Scientist: What surface does this binder cover on its target, a bacterial protein of the gamma carbonic anhydrase family?

Colleague: It covers a face of strands and loops, where hydrophobic side chains lie among histidines, arginines and exposed backbone. The binder lays its first two helices across it. All the structures and outcomes here are computed predictions, untested by experiment.

Scientist: The target sequence is MVPYKEISPKLDNSVFLADGARVVGDVVMEKNGSVWFNAVVRGDVHSIYIGENTNIQDNALIHCTFKKFPTKIGKNVSIGHLAIVHGCTIENGCLIGMGAIIMDDAVIGEDSIVGAGSIVTQGVKIPPRSLVIGSPAKVIRQVTDKEVEGILATTLRYLEYAKGFDFTVG

The starting binder is SEEADEEMAKDLFLEMIEILFEVGVPGAEKTAREQLAILKRQFAGNPEFVARLERAADELIAELKAEQARRQQ

Co-folded model of the target and the binder:
Amino acid sequence: MVPYKEISPKLDNSVFLADGARVVGDVVMEKNGSVWFNAVVRGDVHSIYIGENTNIQDNALIHCTFKKFPTKIGKNVSIGHLAIVHGCTIENGCLIGMGAIIMDDAVIGEDSIVGAGSIVTQGVKIPPRSLVIGSPAKVIRQVTDKEVEGILATTLRYLEYAKGFDFTVG
Amino acid sequence: SEEADEEMAKDLFLEMIEILFEVGVPGAEKTAREQLAILKRQFAGNPEFVARLERAADELIAELKAEQARRQQ
């Protein structure tokens, strides 16, 4: 049994946390990250790493499998509303569509798009620049340069949204 | 396997429901129902699994709502 209370999140000072956001335990978040309304990042059973400029959108769940699989999310990633990202690796520049589920030991290669509601199953390794859709998710084509630029634009948009919120004294 | 993947999807979804209620997320049931609807569409080809998933979600949500109400007293 590993005491959760001995490990606190390490969030860069620039990280934005919206109302109801919960970041718990062994979590590292780099510069300009954001955790949006009611999203949960729960590093209580293994470690979670989240790279620069990455946004975790409303009601998403980031979690791990006890002692087996950490969760590692790269930079410039967007995790869509309601997504479940569990014990997996999401490389830089990916877009995880709303309601998608990414299962243990899966790898989403750099600059890839997981379609909304898609299920990337246990241990699946998705090559870079892949558009994947379905349950189980399958690569249906390569992501275009325009789409890569669009993913980056989305992360910049979320950074600007975060700047628009004022602190309020609670 | 396909069967193991289905069970893992169910387990992760039920875990999501538990966490939403545990932390007191506003609209936890509504959010759980939205994700359930997505999963039912994704697994429409396996109606027996969809029925089990929906039953498990209904039972868990009912239990968590009752527990939540007791804790708010």

Each variant is compared with the working design, the best so far. Can D5Y+E22K be regarded as beneficial for engaging the target?

Colleague: No, it is predicted to be severely detrimental. In the binder's first helix, D5 touches the target's T121 and hydrogen-bonds to Q122, while E22 forms a salt bridge with the target's R42. The variant has no reliable pose. Lysine facing arginine could turn attraction into repulsion, but the tyrosine may also contribute. We keep the starting design.

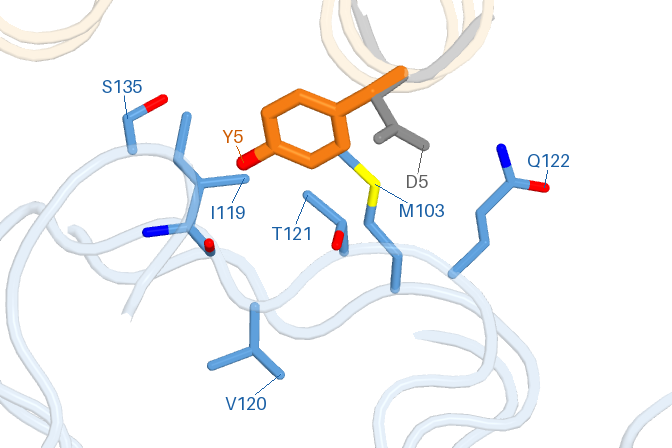
D5Y is laid onto the earlier design's pose near target I119, T121 and Q122, with the old side chain gray, the new one orange and target residues blue. These views use one predicted model apiece and draw its polar contacts as dashes; the text goes by what most predictions agree on, which may be fewer bonds.

Scientist: Does A9Y+Q35W make this a weaker binder?

Colleague: Yes, weaker in the prediction, so it is dropped. Binder A9 only grazes target M103, whereas tyrosine reaches M103, I119 and T121. In the second helix, Q35 hydrogen-bonds to the backbone of target G99; tryptophan instead meets L61, L82 and I84 and bonds to the L82 backbone. Yet binder D5 loses T121 and M8 loses D104, so the added bulk may shift how the helices sit.

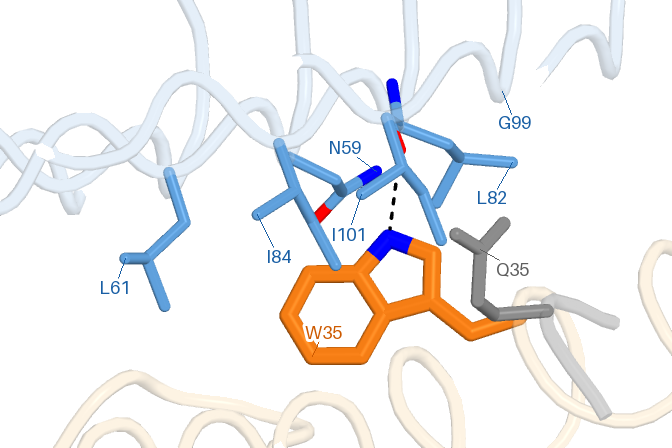
Q35W is shown with target L61, L82, I84 and G99.

Scientist: Up, down or flat: binding after D5I?

Colleague: Flat, as modelled. Isoleucine keeps the contact with target T121 and adds P136, but gives up the hydrogen bond to Q122. That bond seems dispensable, or the new packing offsets it. D5 stays.

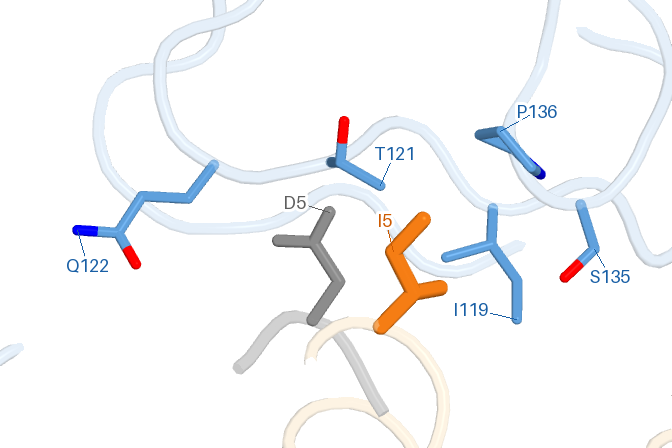
D5I is shown with target T121, Q122 and P136.

Scientist: Is M8R beneficial?

Colleague: Yes, it is predicted to be, and it enters the working design. This first-helix methionine rests against target M103, D104 and Q122. Arginine still lies along M103, but also forms a salt bridge with D104 and a hydrogen bond to Q122. It probably suits this mixed patch by offering a hydrocarbon stem to the methionine and a positive tip to the aspartate.

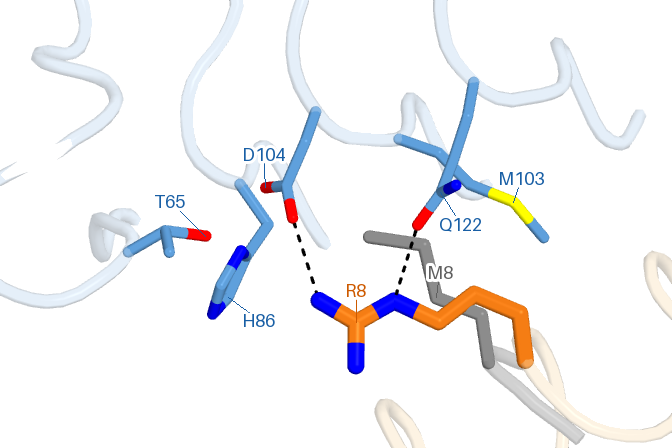
M8R is shown with target M103, D104 and Q122.

Scientist: Does G24Q+E34Q weaken binding?

Colleague: No, predicted binding is stronger, and both replacements carry forward. Binder position 24, in the loop after the first helix, makes a backbone hydrogen bond to target R22 as either glycine or glutamine. In the second helix, E34 hardly reaches target L82, while Q34 settles against it, perhaps because a neutral amide is easier to place beside leucine. Binder V23 also gains a backbone bond to R22, and R8 loses its bond to Q122. Neither replacement can take sole credit.

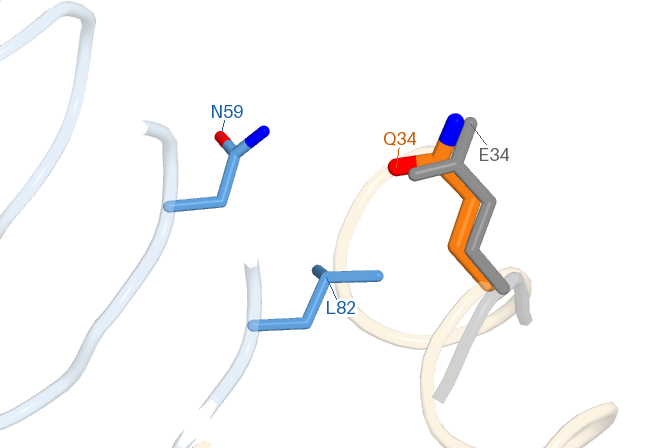
E34Q is shown with target N59 and L82.

Scientist: Up, down or flat after V23L?

Colleague: Up, by prediction, so we keep it. At the end of the binder's first helix, valine touches target R22 and bonds to it through the backbone. Leucine preserves both and extends to target V24 and V40, while binder P26 comes against N38. The longer side chain plausibly covers hydrophobic surface that valine cannot reach.

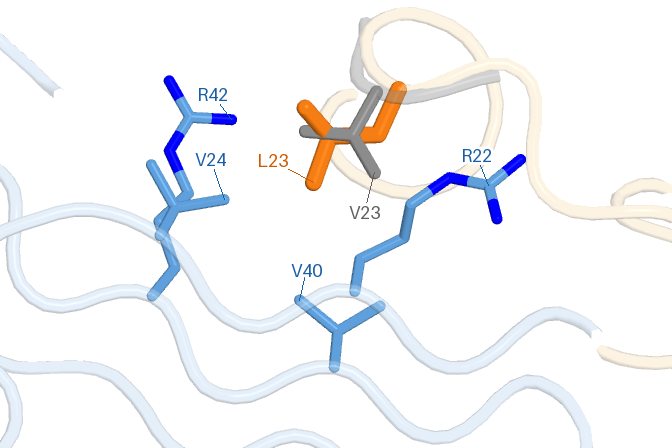
V23L is shown with target R22, V24 and V40.

Scientist: Can A56D be considered beneficial?

Colleague: No, it is predicted to be inconsequential. This position is in the binder's third helix, and neither alanine nor aspartate has a lasting contact with the target. A56 stays.

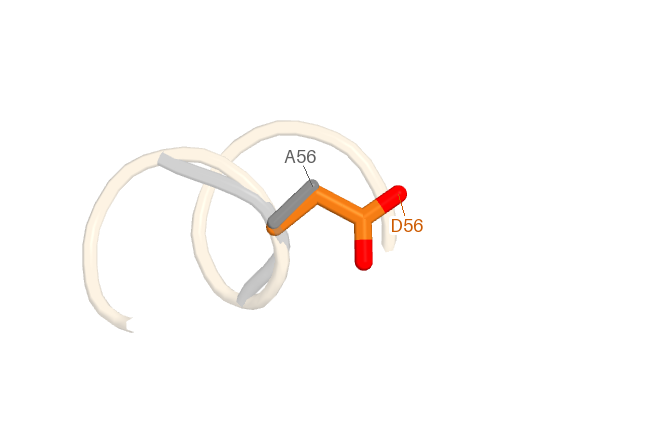
A56D is shown, with no target residue close enough to draw.

Scientist: Does F43L make the binder weaker?

Colleague: No, computed binding is essentially unchanged. The second-helix phenylalanine lies against target I119, whereas leucine only brushes I119 and S135. Its neighbours may compensate, since binder L39 closes on I101 and Q42 on I119 and G134. We retain F43.

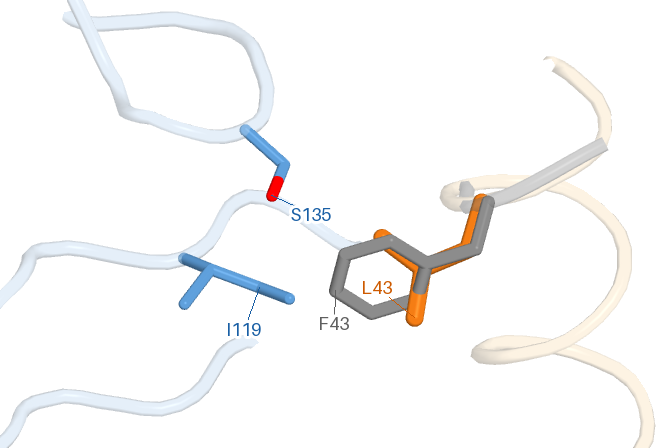
F43L is shown with target I119 and S135.

Scientist: And after Q24D: up, down or flat?

Colleague: Flat in the prediction, so Q24 remains. Aspartate makes the same backbone hydrogen bond to target R22 as glutamine and glycine do. The loop's main chain appears to do the work here.

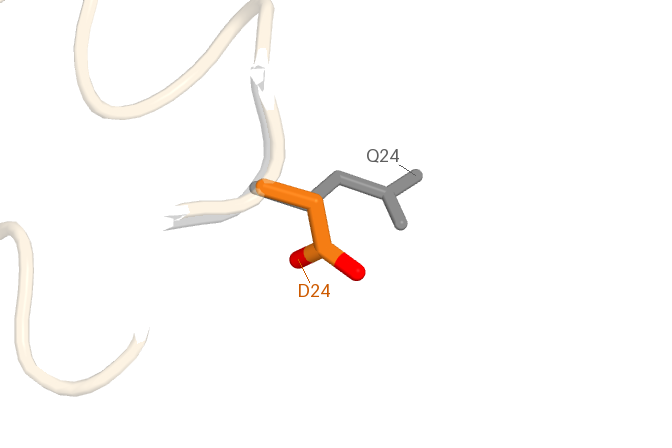
Q24D is shown, with no target residue close enough to draw.

Scientist: Does L39S count as beneficial?

Colleague: No, it is predicted to be detrimental, and we discard it. In the binder's second helix, L39 lightly touches target I101 and I119; serine keeps only a faint contact with I101. That small difference hardly explains the result, though leucine may shelter those isoleucines or steady the binder's own fold.

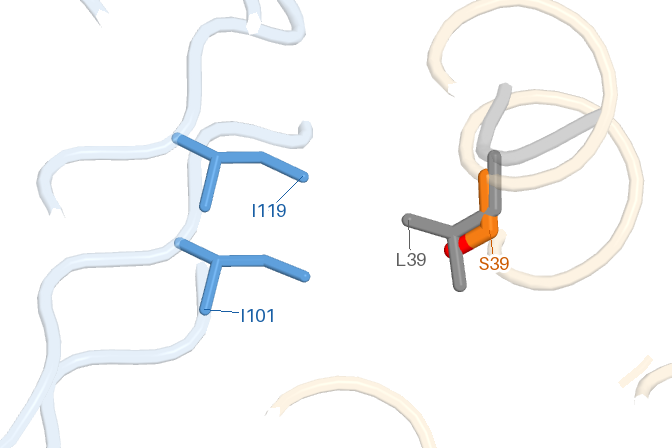
L39S is shown with target I101 and I119.

Scientist: Is the binder weaker with M16F+E67R?

Colleague: No, modelled binding is about the same. Phenylalanine in the first helix covers target L61 and I84 just as methionine does, suggesting that this patch accepts either hydrophobic shape. Binder position 67, in the third helix, makes no consistent contact with either charge. Neither replacement is kept.

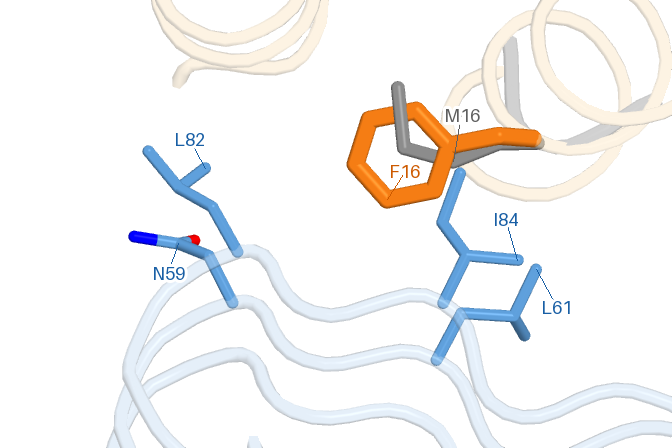
M16F is shown with target L61 and I84.

Scientist: Which way does binding go after T31Y+L39M?

Colleague: Sharply down, as predicted, so the working design stands. In the second helix, T31 both touches and hydrogen-bonds to target N59. Tyrosine touches N59 and L82 but loses the bond, while M39 makes fuller contact with I101 than leucine does. Nearby, binder P26 loses its hold on N38, and L23 leaves target V24. The large ring may displace the binder's loop, though the methionine cannot be cleared of blame.

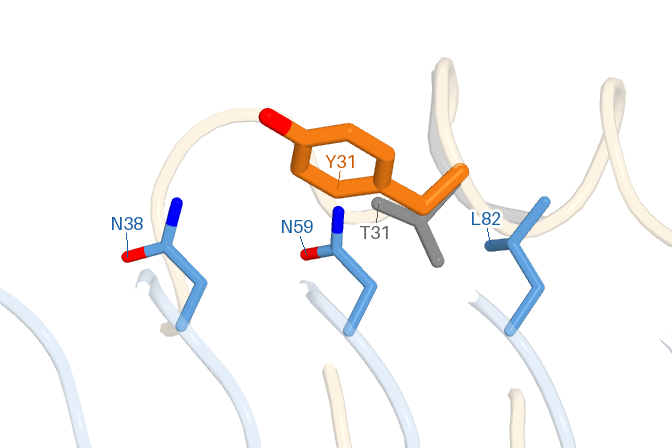
T31Y is shown with target N38, N59 and L82.

Scientist: Is L39D beneficial?

Colleague: No, it is predicted to be highly detrimental, and L39 stays. Like serine, aspartate loses target I119 and only skims I101. Binder Q35 also moves its hydrogen bond from the backbone of L82 to that of G99, and P26 loses its backbone bond to N38. A charge beside isoleucines is probably costly to shield from water, which would explain why it fares worse than serine.

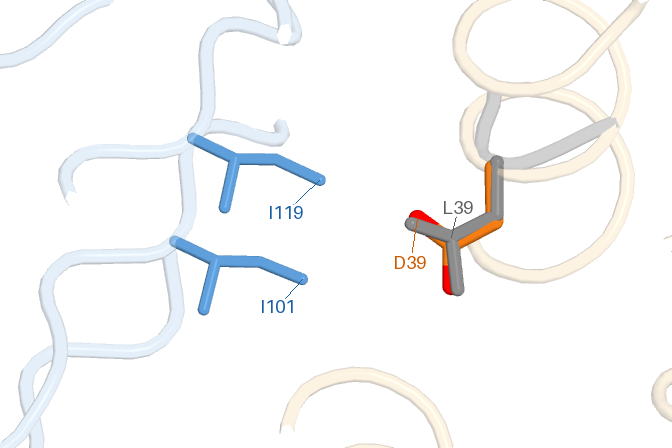
L39D is shown with target I101 and I119.

Scientist: Does E22D weaken the binder?

Colleague: No, predicted binding holds level. The shorter acid still forms the salt bridge with target R42. Together with the variant containing E22K, this hints that charge matters more than length here. We keep E22.

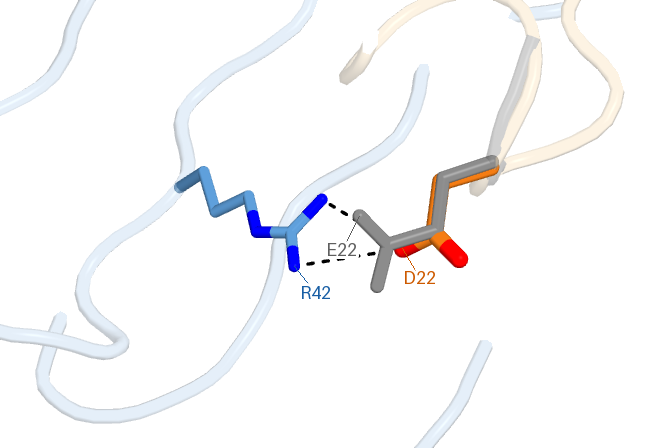
E22D is shown with target R42.

Scientist: Up, down or flat with F21Y+R41K?

Colleague: Flat, as computed. These are conservative replacements in the binder's first and second helices, and neither position engages the target steadily before or after. Both are left out.

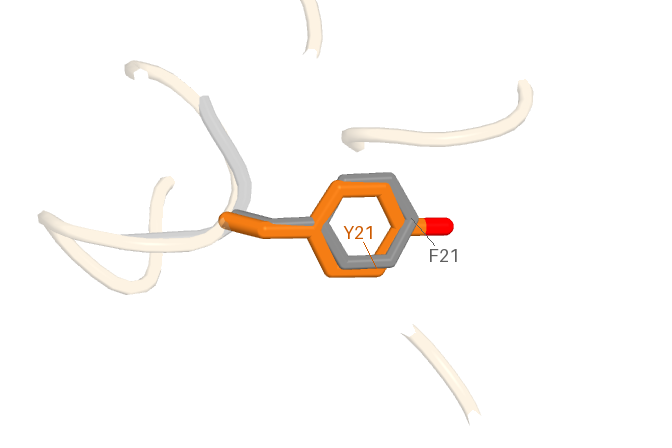
F21Y is shown, with no target residue close enough to draw.

Scientist: Can L20R+Q35L be regarded as beneficial?

Colleague: Yes, it is predicted to be beneficial, and both join the working design. In the first helix, L20 scarcely reaches target V40. Arginine lies against N59 and hydrogen-bonds to the backbones of N38, N59 and A60; its tip is well suited to exposed carbonyl oxygens. Meanwhile, binder position 35 trades glutamine's bond to the L82 backbone for leucine's contact with I84 and G99.

Farther along the binder, L39 settles onto I101 and Q42 bonds to the S135 backbone, although L23 loses target V24 and V40. Either the new polar anchor or the hydrophobic fit could drive the gain.

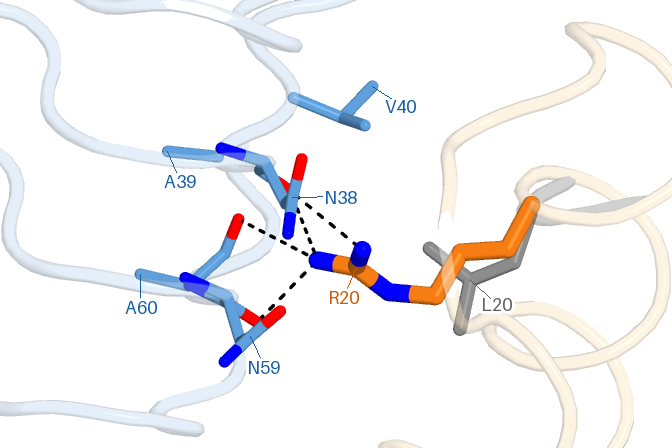
L20R is shown with target N38, N59 and A60.

Scientist: Does E15N make it a weaker binder?

Colleague: No, binding is predicted to be about the same. The first-helix glutamate hydrogen-bonds to target H63 and H86, whereas asparagine just grazes H63. The contacts don't explain why losing those bonds costs so little. E15 stays.

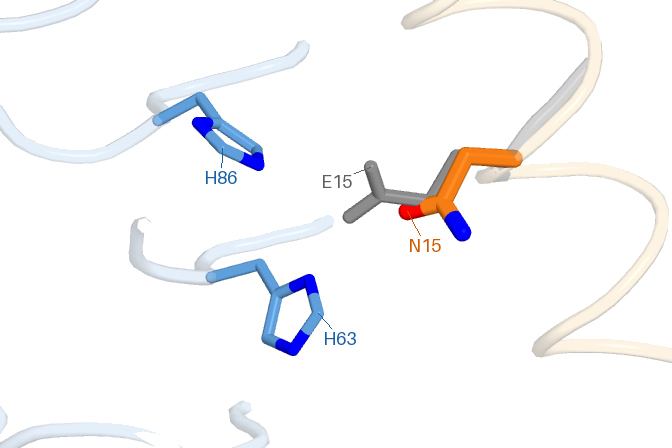
E15N is shown with target H63 and H86.

Scientist: Which design is best overall?

Colleague: The one carrying M8R+L20R+V23L+G24Q+E34Q+Q35L. It is predicted to bind far better than the start, with a confidently modelled interface.

Its sequence is SEEADEERAKDLFLEMIEIRFELQVPGAEKTARQLLAILKRQFAGNPEFVARLERAADELIAELKAEQARRQQ

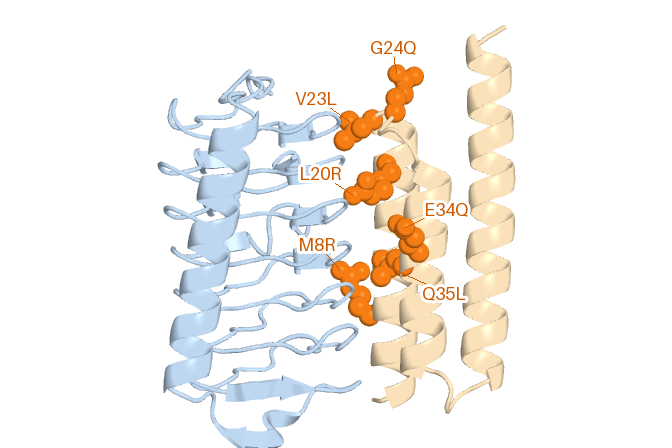
The whole final complex is shown with the target pale blue, the binder pale orange and side chains that differ from the start as orange spheres.

Scientist: So what does this target want from a binder?

Colleague: The predictions favor hydrophobic contact bordered by well-matched polar groups. In the binder's first helix, M16 and I19 cover the area around target L61, and phenylalanine also serves at 16. They favor arginine at binder position 8, facing D104, and an acid at 22, facing R42. Leucine is preferred to valine at 23, although its contacts with target V24 and V40 do not survive in the best design.

In the second helix, they favor leucine at 39 beside target I101, while T31 and Q42 supply hydrogen bonds to N59 and to the backbones of G117 and S135. Binder R20, reaching the target's loop backbone, and L35, against I84, are supported only as a pair, as are Q24 and Q34. Binder positions 5, 15, 24 and 43 tolerate some change.

The predictions argue against serine and especially aspartate at 39. They also suggest caution with lysine at 22 and with large aromatics at 5, 9, 31 or 35, though each of those appears only in a paired replacement. Touching more of this surface does not by itself improve predicted binding.